# Design review: a minibinder against a Klebsiella LuxR family regulator

## The starting design and its site

The target is a LuxR family transcriptional regulator from Klebsiella, and the binder is a helical miniprotein of 63 residues. All structures and effects on binding described here are computed, and none has been tested by experiment.

Target sequence: MVILIFPFSQHRVSGEGAYARNKLQALSEQEIIVLRHLLEGASNFHIAAKMDISSKTVSTYKSRLMKKLNCQTLVELIGFANKFRIDESFISD

Starting binder sequence: SELDRLVRRATARGERLLRETKDPGVRSMIRIYLKAIRIARANGYDRELRAASEQLLAFVAAQ

Computed backbone of the complex, before any changes:
């Protein structure tokens, strides 16, 4: 099991921070990698190349992560990430 | 193309309002729309790119 610890400003988002952590914990390791690259602005082509998988598989992971985060659009996904201070550096390094 | 012109117009309007407004809620929404546009363009999501650009224009017009 991969324990995903996301740095949040916990004192400012107590109940909502727990909600976001619970939803992010539902993502698979592959889905988190896709999420990070997507928030960095990488194309499906570049993500597929970095993960050594097909672009179709990247699209599948993206659809799954968006469903798990209850997001139907990029605006909603980015709004979620912005509200809970989730950005490309959050999952990196 | 028509989509490219829409994207340029939306981006220009959004960036202008971002420079002019001090309202943190307005600034936050503009940044969300601009990031959605960047990601949609990088991924060839033409329908989402158009939708995000139109939403940004409508948002700016409402301010």
């Amino acid at each position: 099991m991969v324990i995903l610890i996301f740095p949040f400003s916990q004192h400012r988002v107590s109940g909502e921070g727990a909600y976001a952590r619970n939803k992010l914990q539902a993502l698979s390791e592959q889905e988190i990698i896709v999420l990070r690259h997507l928030l960095e602005g990488a194309s499906n082509f570049h993500i597929a190349a970095k993960m050594d998988i097909s672009s179709k598989t990247v699209s599948t992971y993206k659809s799954r992560l968006m469903k798990k985060l209850n997001c139907q659009t990029l605006v909603e996904l980015i709004g979620f990430a912005n509200k809970f201070r989730i950005d490309e550096s959050f999952i990196s390094d | 193309s028509e989509l490219d012109r829409l994207v340029r117009r939306a981006t220009a309007r959004g960036e202008r309002l971002l420079r002019e407004t001090k309202d943190p809620g307005v600034r936050s929404m503009i940044r969300i729309y601009l990031k959605a546009i960047r990601i949609a363009r990088a991924n060839g999501y033409d329908r989402e790119l158009r939708a995000a650009s139109e939403q940004l224009l409508a948002f700016v017009a409402a301010q």

The binder lays its second helix across a largely hydrophobic patch. Binder Ile32 rests on target Ile78, Gly79 and Asn82, Tyr33 on target Val75, Ala36 on target Leu74 and Val75, and Ile39 on target Leu38, Leu74 and Ile78. From the third helix, binder Glu48 also leans on Leu74.

Hydrogen bonds surround this patch. Binder Ser28 bonds to target Asn82, Lys35 to the backbone of target Leu39, Asn43 to the backbone of target Asn44, and the loop residue Tyr45 to target Asn44 and Lys62.

Every change is to the binder. Each design is built from, and compared with, the best so far, called the incumbent.

## The second helix and the loop beyond it

With Tyr33Arg and Tyr45Leu, the binder is predicted to fall far short of the incumbent. Arginine replaces the ring covering target Val75, while leucine cannot make tyrosine's hydrogen bonds to target Asn44 and Lys62. Either could be costly, but the design has no reliable pose from which to read new contacts.

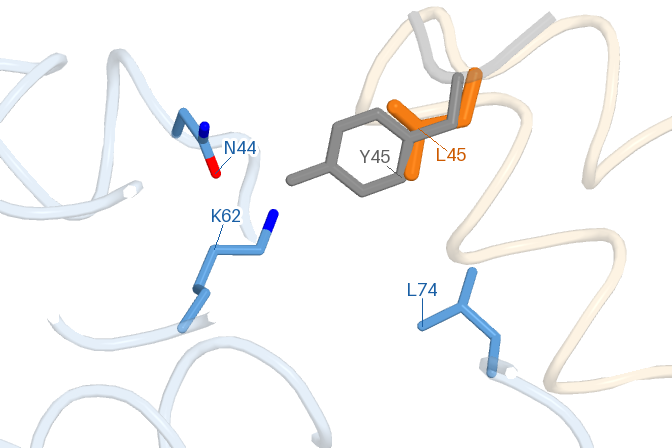
Tyr45Leu beside target Asn44, Lys62 and Leu74, with the old side chain gray, the new one orange and target residues blue. Only one of the repeated predictions is pictured each time, with dashes for its possible hydrogen bonds; only those that persist from model to model count as bonds in the text.

Once Ser28Thr, Ile32Val, Arg38Leu and Tyr45Phe are made, the modelled interaction is undermined. Binder Val32 keeps isoleucine's partners and adds target Val75, while position 38 gives up only a glancing contact with target Gly41. The clearer losses are polar: Thr28 no longer bonds to target Asn82, and Phe45, lacking a hydroxyl, merely grazes target Asn44 and Lys62. Losing these bonds with little in return may explain the decline.

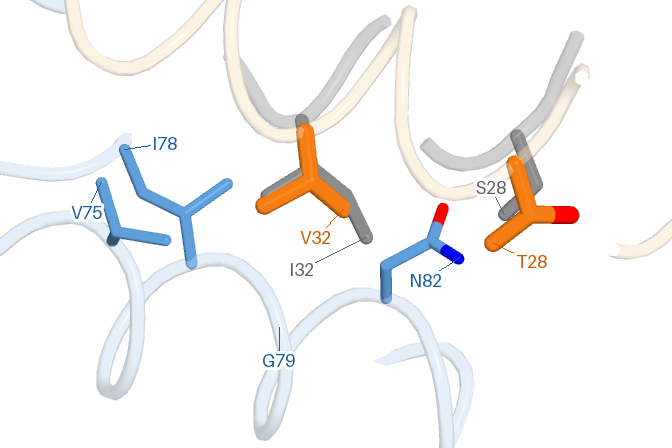
Ile32Val and Ser28Thr near target Val75, Ile78, Gly79 and Asn82.

The design with Lys35Arg, Ala36Ser, Arg38Tyr and Ala42Glu is predicted to bind less avidly than the incumbent. Binder Arg35 keeps the backbone bond to target Leu39 but stops packing against that residue, and positions 38 and 42 stay marginal. Target Leu74 loses its packing with binder positions 36, 45 and 48, suggesting that a polar serine suits this hydrophobic spot poorly.

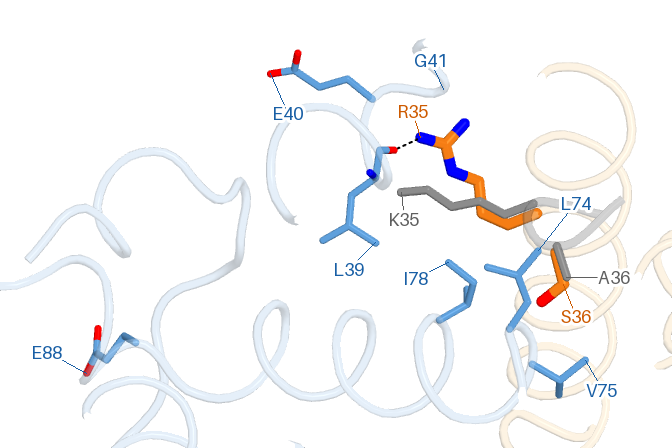
Lys35Arg and Ala36Ser with target Leu39, Leu74, Val75 and Ile78.

For Arg38Asn and Ala40Arg, the computed consequence for complex formation is a large loss. No dependable pose emerges. In the incumbent, Arg38 only brushes target Gly41 and Ala40 only brushes target Leu74, so little contact is there to lose. A long, charged arginine may simply be hard to accommodate beside Leu74.

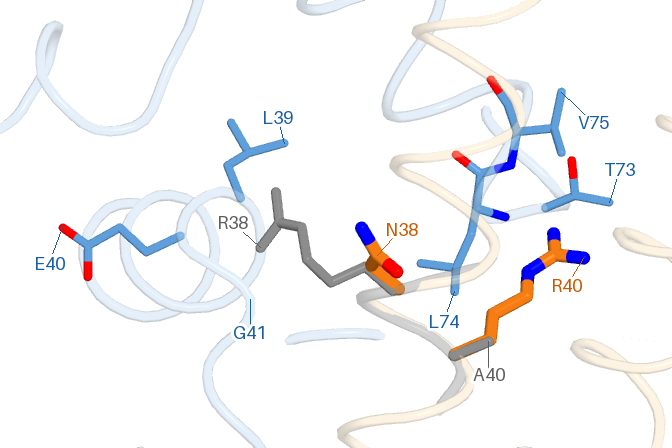
Ala40Arg and Arg38Asn laid onto the earlier pose, near target Glu40, Gly41 and Leu74.

Relative to the incumbent, Glu20Gln and Lys35Leu strengthen the predicted association. Position 20, on the first helix, has no lasting target contact before or after. Binder Leu35 stays on target Ile78 but gives up lysine's bond and packing with target Leu39, and binder Tyr45 stops packing on target Lys62 and Leu74. These losses do not explain a gain, though an uncharged side chain may be easier to bury against Ile78. Both changes are carried forward.

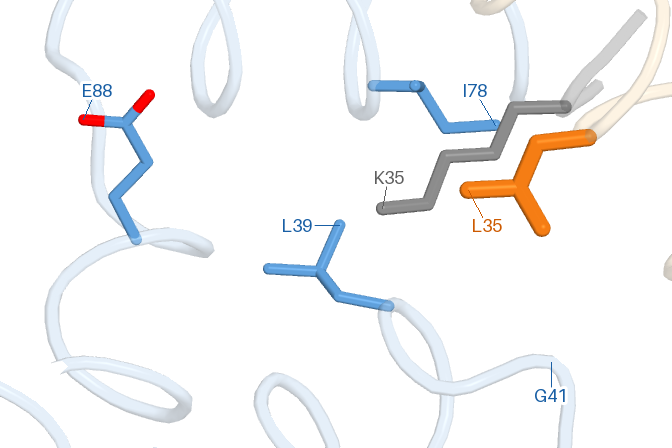
Lys35Leu among target Leu39, Gly41, Ile78 and Glu88.

## Around target Leu74, Val75 and Ile78

The Arg38Tyr and Glu48Asp design is expected to bind much less strongly. In the current incumbent, Arg38 bonds to the backbone of target Glu40, and Glu48 both packs against target Leu74 and bonds to its backbone. Aspartate keeps the charge with less reach, and tyrosine lacks arginine's flexible donor group. Both bonds could suffer, although the binder cannot be placed with confidence.

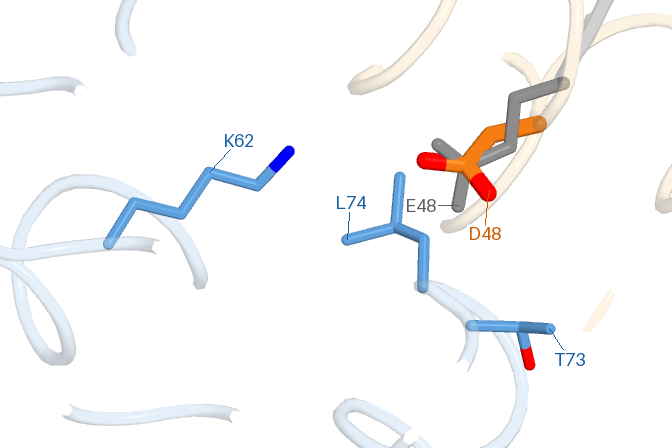
Glu48Asp near target Lys62, Thr73 and Leu74.

Carrying Tyr33Asp and Ala40Val, the binder is expected to underperform the incumbent by a wide margin. Aspartate substitutes a charge for the aromatic surface on target Val75, and valine adds branching where alanine just reaches target Leu74. With no trustworthy pose, lost cover and crowding both remain conjectures.

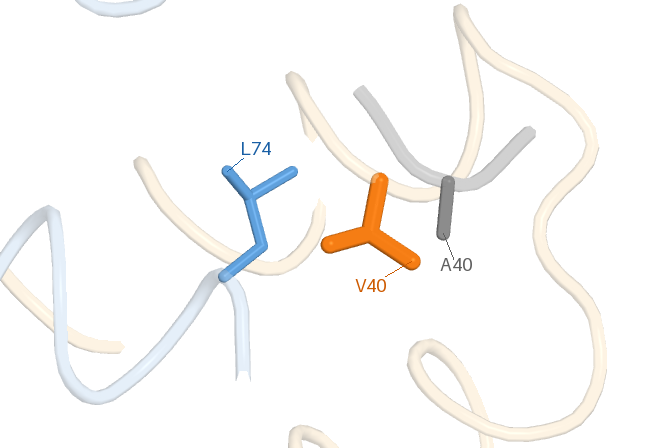
Ala40Val next to target Leu74.

Once Leu35Lys, Ile39Met, Ala40Leu and Glu48Arg are introduced, the predicted interaction is severely undermined. The changes restore a charge beside target Ile78, replace the isoleucine seated on target Leu38, Gly41 and Leu74, and enlarge position 40. Arginine also cannot accept a backbone hydrogen bond from Leu74 as glutamate can. The pose is unresolved, and these effects cannot be separated.

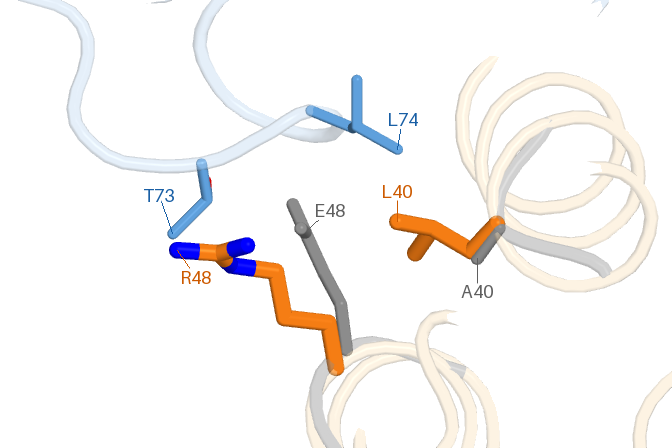
Glu48Arg and Ala40Leu laid onto the earlier pose, beside target Thr73 and Leu74.

The design combining Ile32Val, Tyr33Lys, Leu35Lys and Arg38Leu is predicted to bind far less avidly than the incumbent. Binder Val32 retains isoleucine's contacts, but Lys33 scarcely reaches target Val75. Lys35 regains its bond and packing with target Leu39 while sitting near the like charge of target Arg85. The backbone bonds from binder position 38 to target Glu40 and from Glu48 to target Leu74 both disappear. Repulsion, thinner packing and lost bonds plausibly add up.

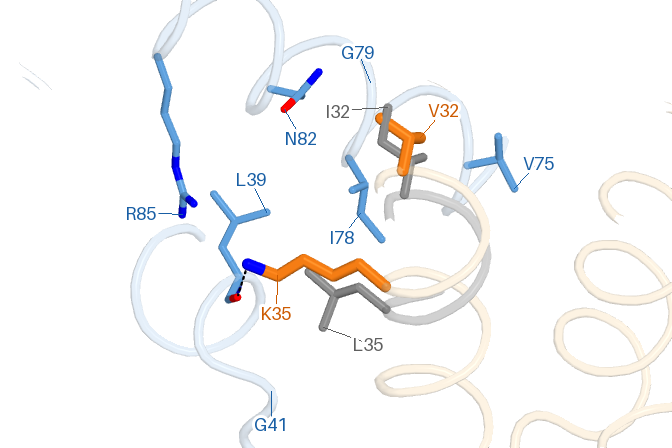
Ile32Val and Leu35Lys with target Leu39, Ile78, Asn82 and Arg85.

## The end of the second helix and target Gly41 to Asn44

Ser28Ala, Ile39Thr, Ala42Ile and Gln55Pro together bring a large predicted loss in complex formation, with no credible pose. Threonine is smaller and more polar than the isoleucine on target Leu38, Gly41 and Leu74, while Ile42 adds bulk where alanine meets target Ser43. In the incumbent, Ser28 and Gln55 only skim target Asn82 and Val75, respectively, but proline could disrupt the third helix itself.

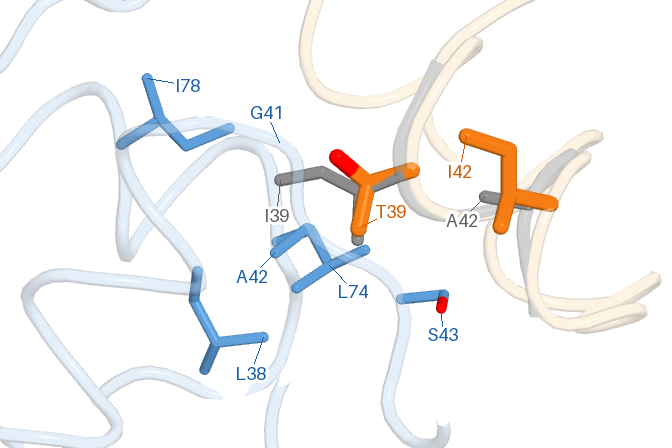
Ile39Thr and Ala42Ile near target Leu38, Gly41, Ser43 and Leu74.

Compared with the incumbent, Leu6Phe, Arg31Gln, Asn43Arg and Tyr45Asp strengthen the modelled association. The pose shifts. Binder Arg43 stretches over target Leu38, Gly41, Ala42 and Ser43, bonding to target Asn44 and the backbone of target Ala42, despite the nearby positive charge of target Lys62. Asp45 abandons tyrosine's hydrogen bonds, and positions 6 and 31 remain without stable contacts.

Elsewhere, binder Glu48 gains a salt bridge to target Lys62, binder Ala42 meets target Gly41, and Gln55 settles on target Val75. Binder Ile32 leaves Val75, Ile39 leaves target Leu38, and Arg38 loses its backbone bond. The gain may belong to the whole rearrangement, and all four changes are carried forward.

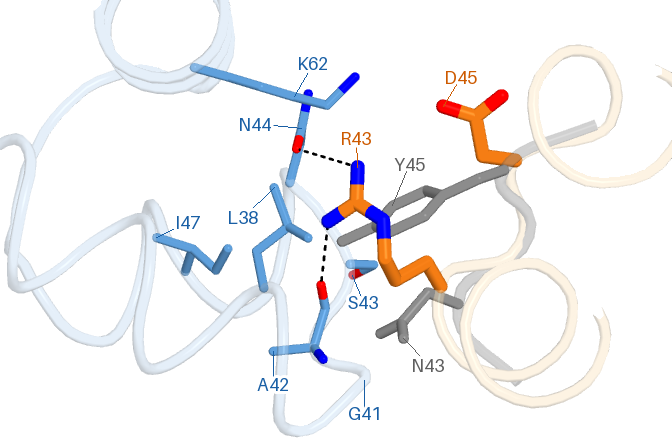
Asn43Arg and Tyr45Asp near target Ala42, Ser43, Asn44 and Lys62, with the old binder laid onto the new pose.

The design with Ala42Thr, Arg43Leu, Glu48Thr and Gln55Met is computed to bind far less strongly. Leucine cannot reproduce arginine's bonds to target Ala42 and Asn44, and Thr48 cannot form the salt bridge to target Lys62. The side chains resting on target Gly41 and Val75 change too. Lost polar anchoring is a reasonable guess, but there is no firm pose to check it against.

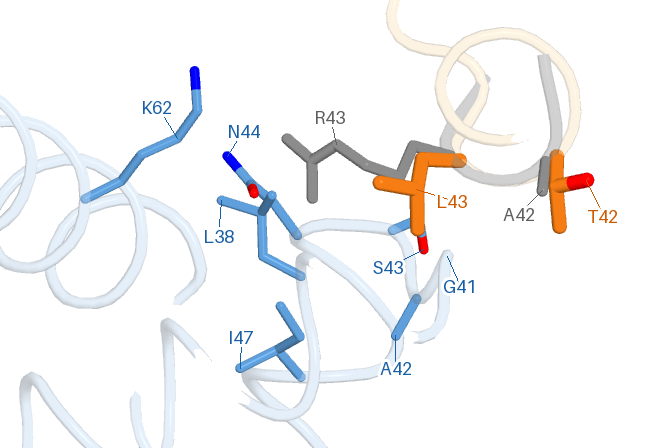
Arg43Leu and Ala42Thr laid onto the earlier pose, near target Gly41, Ala42, Ser43 and Asn44.

With Val7Ala, Arg43Asn, Ala51Ile and Leu57Ala, the binder is predicted to outperform the incumbent. The pose shifts again. Restored Asn43 lies against target Ser43 and Asn44 and bonds to both the backbone and side chain of Asn44. Binder Ile51 reaches target Thr73, where alanine had no lasting contact, while positions 7 and 57 stay off the interface.

Binder Ile39 trades target Ile78 for Leu38 and Gly41, binder Ala42 moves from target Gly41 to Ser43, and Glu48 loses its salt bridge. The added packing and the removal of a positive charge near target Lys62 may both help. All four changes are carried forward.

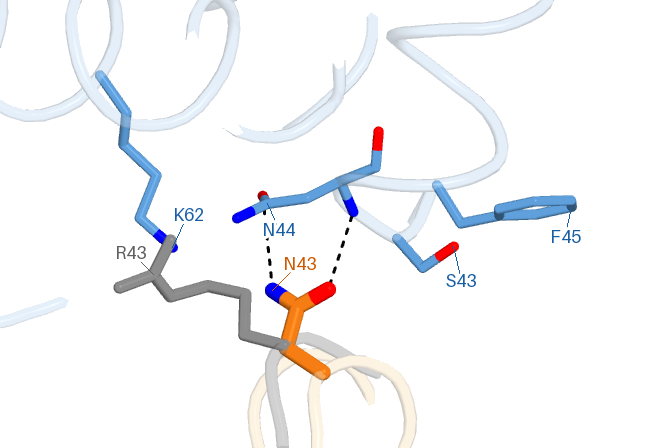
Arg43Asn near target Ser43, Asn44, Phe45 and Lys62, with the old binder laid onto the new pose.

## The hydrophobic patch and the third helix

Once Ile32Trp, Ala42His, Asn43Ser and Arg47Asn are made, the computed interaction is greatly weakened, and the binder's placement becomes uncertain. Tryptophan may be too large for isoleucine's seat on target Val75, Ile78, Gly79 and Asn82. Histidine adds bulk against target Ser43, and serine may be too short to keep the bonds to target Asn44. The incumbent's Arg47 only grazes target Gln72 and Thr73.

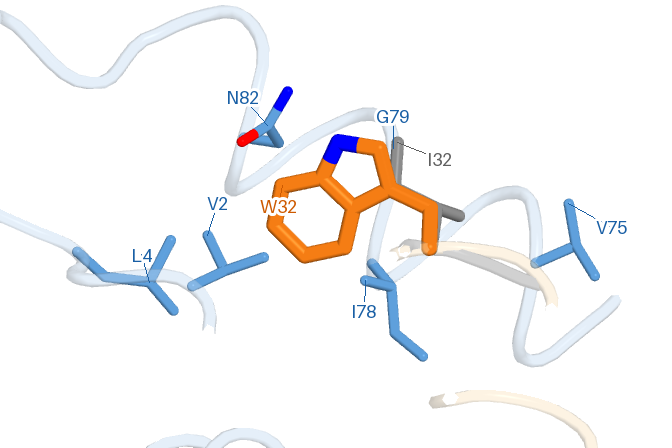
Ile32Trp laid onto the earlier pose, against target Val75, Ile78, Gly79 and Asn82.

The Ile39Phe and Arg47Ile design is expected to bind much less avidly than the incumbent. Binder Arg47 is peripheral, whereas Ile39 nestles among target Leu38, Gly41 and Leu74. A rigid ring may fit that space poorly despite being hydrophobic, though no convincing pose is available to confirm it.

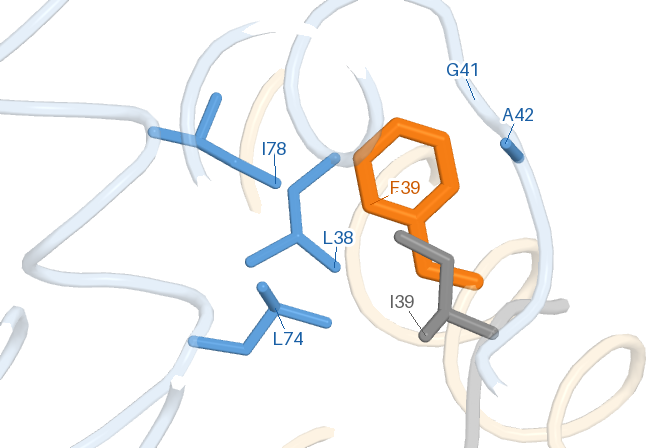
Ile39Phe among target Leu38, Gly41, Leu74 and Ile78.

For Leu35Tyr and Glu48Asn, the predicted effect on complex formation is a large loss. Binder Tyr35 keeps target Ile78, adds target Ile5 and Leu39, and bonds to the Leu39 backbone, while Ser28 regains its bond to target Asn82. Asn48 holds on to target Leu74 but leaves Thr73. Binder Ala42 also leaves target Ser43, and Asn43 loses its bond to the side chain of target Asn44. Loosening at that end may outweigh the additions, but the contacts do not clearly account for so large a drop.

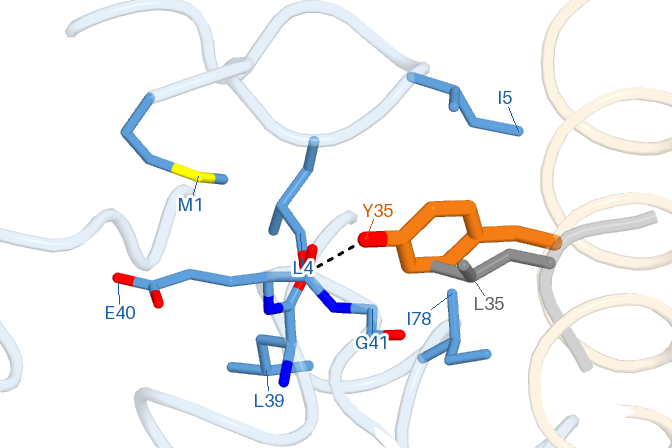
Leu35Tyr with target Ile5, Leu39 and Ile78.

Relative to the incumbent, Ile32Leu, Ile39Phe, Asn43Asp and Glu48Arg sharply weaken the predicted association. Both isoleucines on the hydrophobic patch change shape, aspartate removes the amide donor facing target Asn44, and arginine reverses the charge beside the backbone of target Leu74. No pose is well supported, and any of these could contribute.

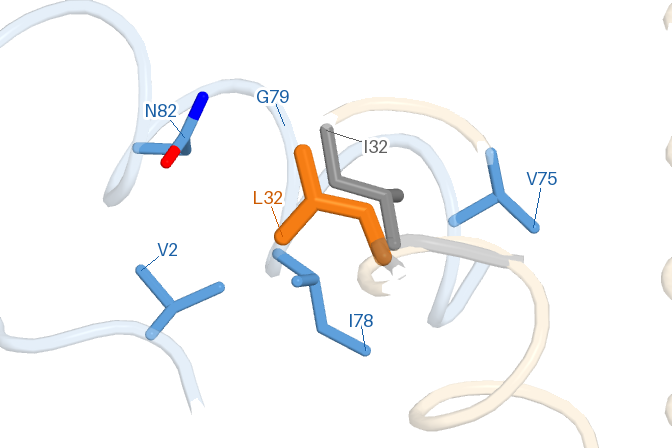
Ile32Leu laid onto the earlier pose, near target Val75, Ile78, Gly79 and Asn82.

The Arg47His and Ala52Met design is predicted to bind far less strongly. Binder His47 loses a faint contact with target Gln72 and Thr73. Met52 packs against target Val75, which alanine hardly reaches, but binder Ala36 loses target Leu74 and Val75, and Ile32 loses target Asn82. Methionine may act as a wedge that lifts the second helix from the patch.

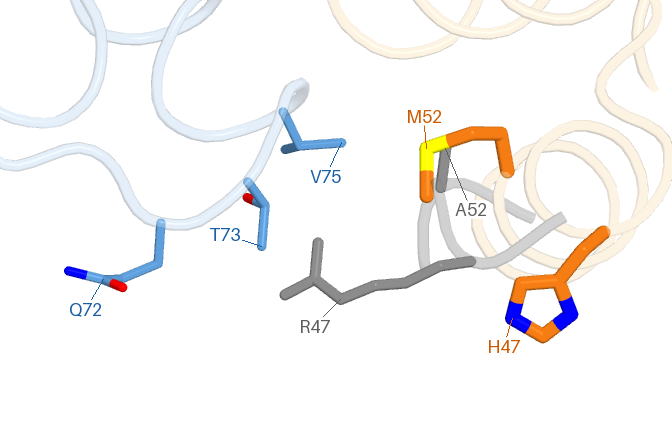
Ala52Met and Arg47His beside target Gln72, Thr73 and Val75.

## The whole interface

The best design is the incumbent established by Val7Ala, Arg43Asn, Ala51Ile and Leu57Ala. It is predicted to bind far better than the starting design, and its interface is modelled with confidence. In all it carries Leu6Phe, Val7Ala, Glu20Gln, Arg31Gln, Lys35Leu, Tyr45Asp, Ala51Ile and Leu57Ala, with position 43 back at asparagine.

Final binder sequence: SELDRFARRATARGERLLRQTKDPGVRSMIQIYLLAIRIARANGDDRELRIASEQLAAFVAAQ

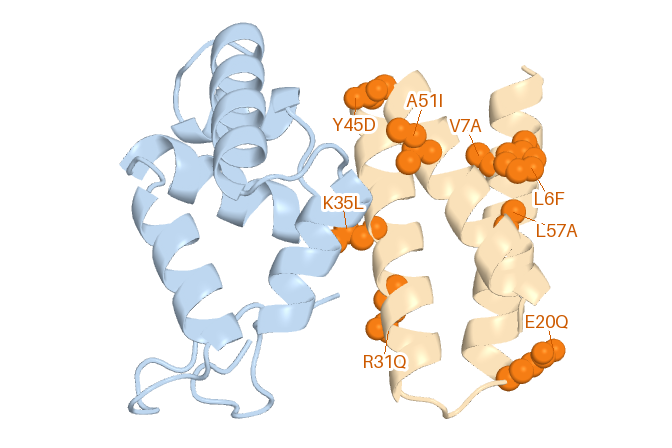
The final complex, with the target pale blue, the binder pale orange and side chains that differ from the start as orange spheres.

The predictions favor a closely fitted hydrophobic face over target Leu38, Leu74, Val75 and Ile78. On the binder, that means isoleucine at 32 and 39, tyrosine at 33, leucine at 35 and a small alanine at 36, with Ile51 extending the packing to target Thr73. Because changes always come in groups, these preferences are inferred and none is isolated.

Around that face, they favor side chains that can hydrogen bond to the target backbone: binder Arg38 to target Glu40, Asn43 to target Asn44, and Glu48 to target Leu74. Arginine is also workable at 43 in a shifted pose. The bonds made by binder Lys35 and Tyr45 appear dispensable when accompanied by suitable changes elsewhere.

The predictions disfavor designs that enlarge the binder's alanines at 36, 40, 42 or 52, put aromatic rings at 32, 35 or 39, place a charge at 33, or shorten Glu48 or reverse its charge. A new contact appears to be worth little when it loosens the second helix elsewhere.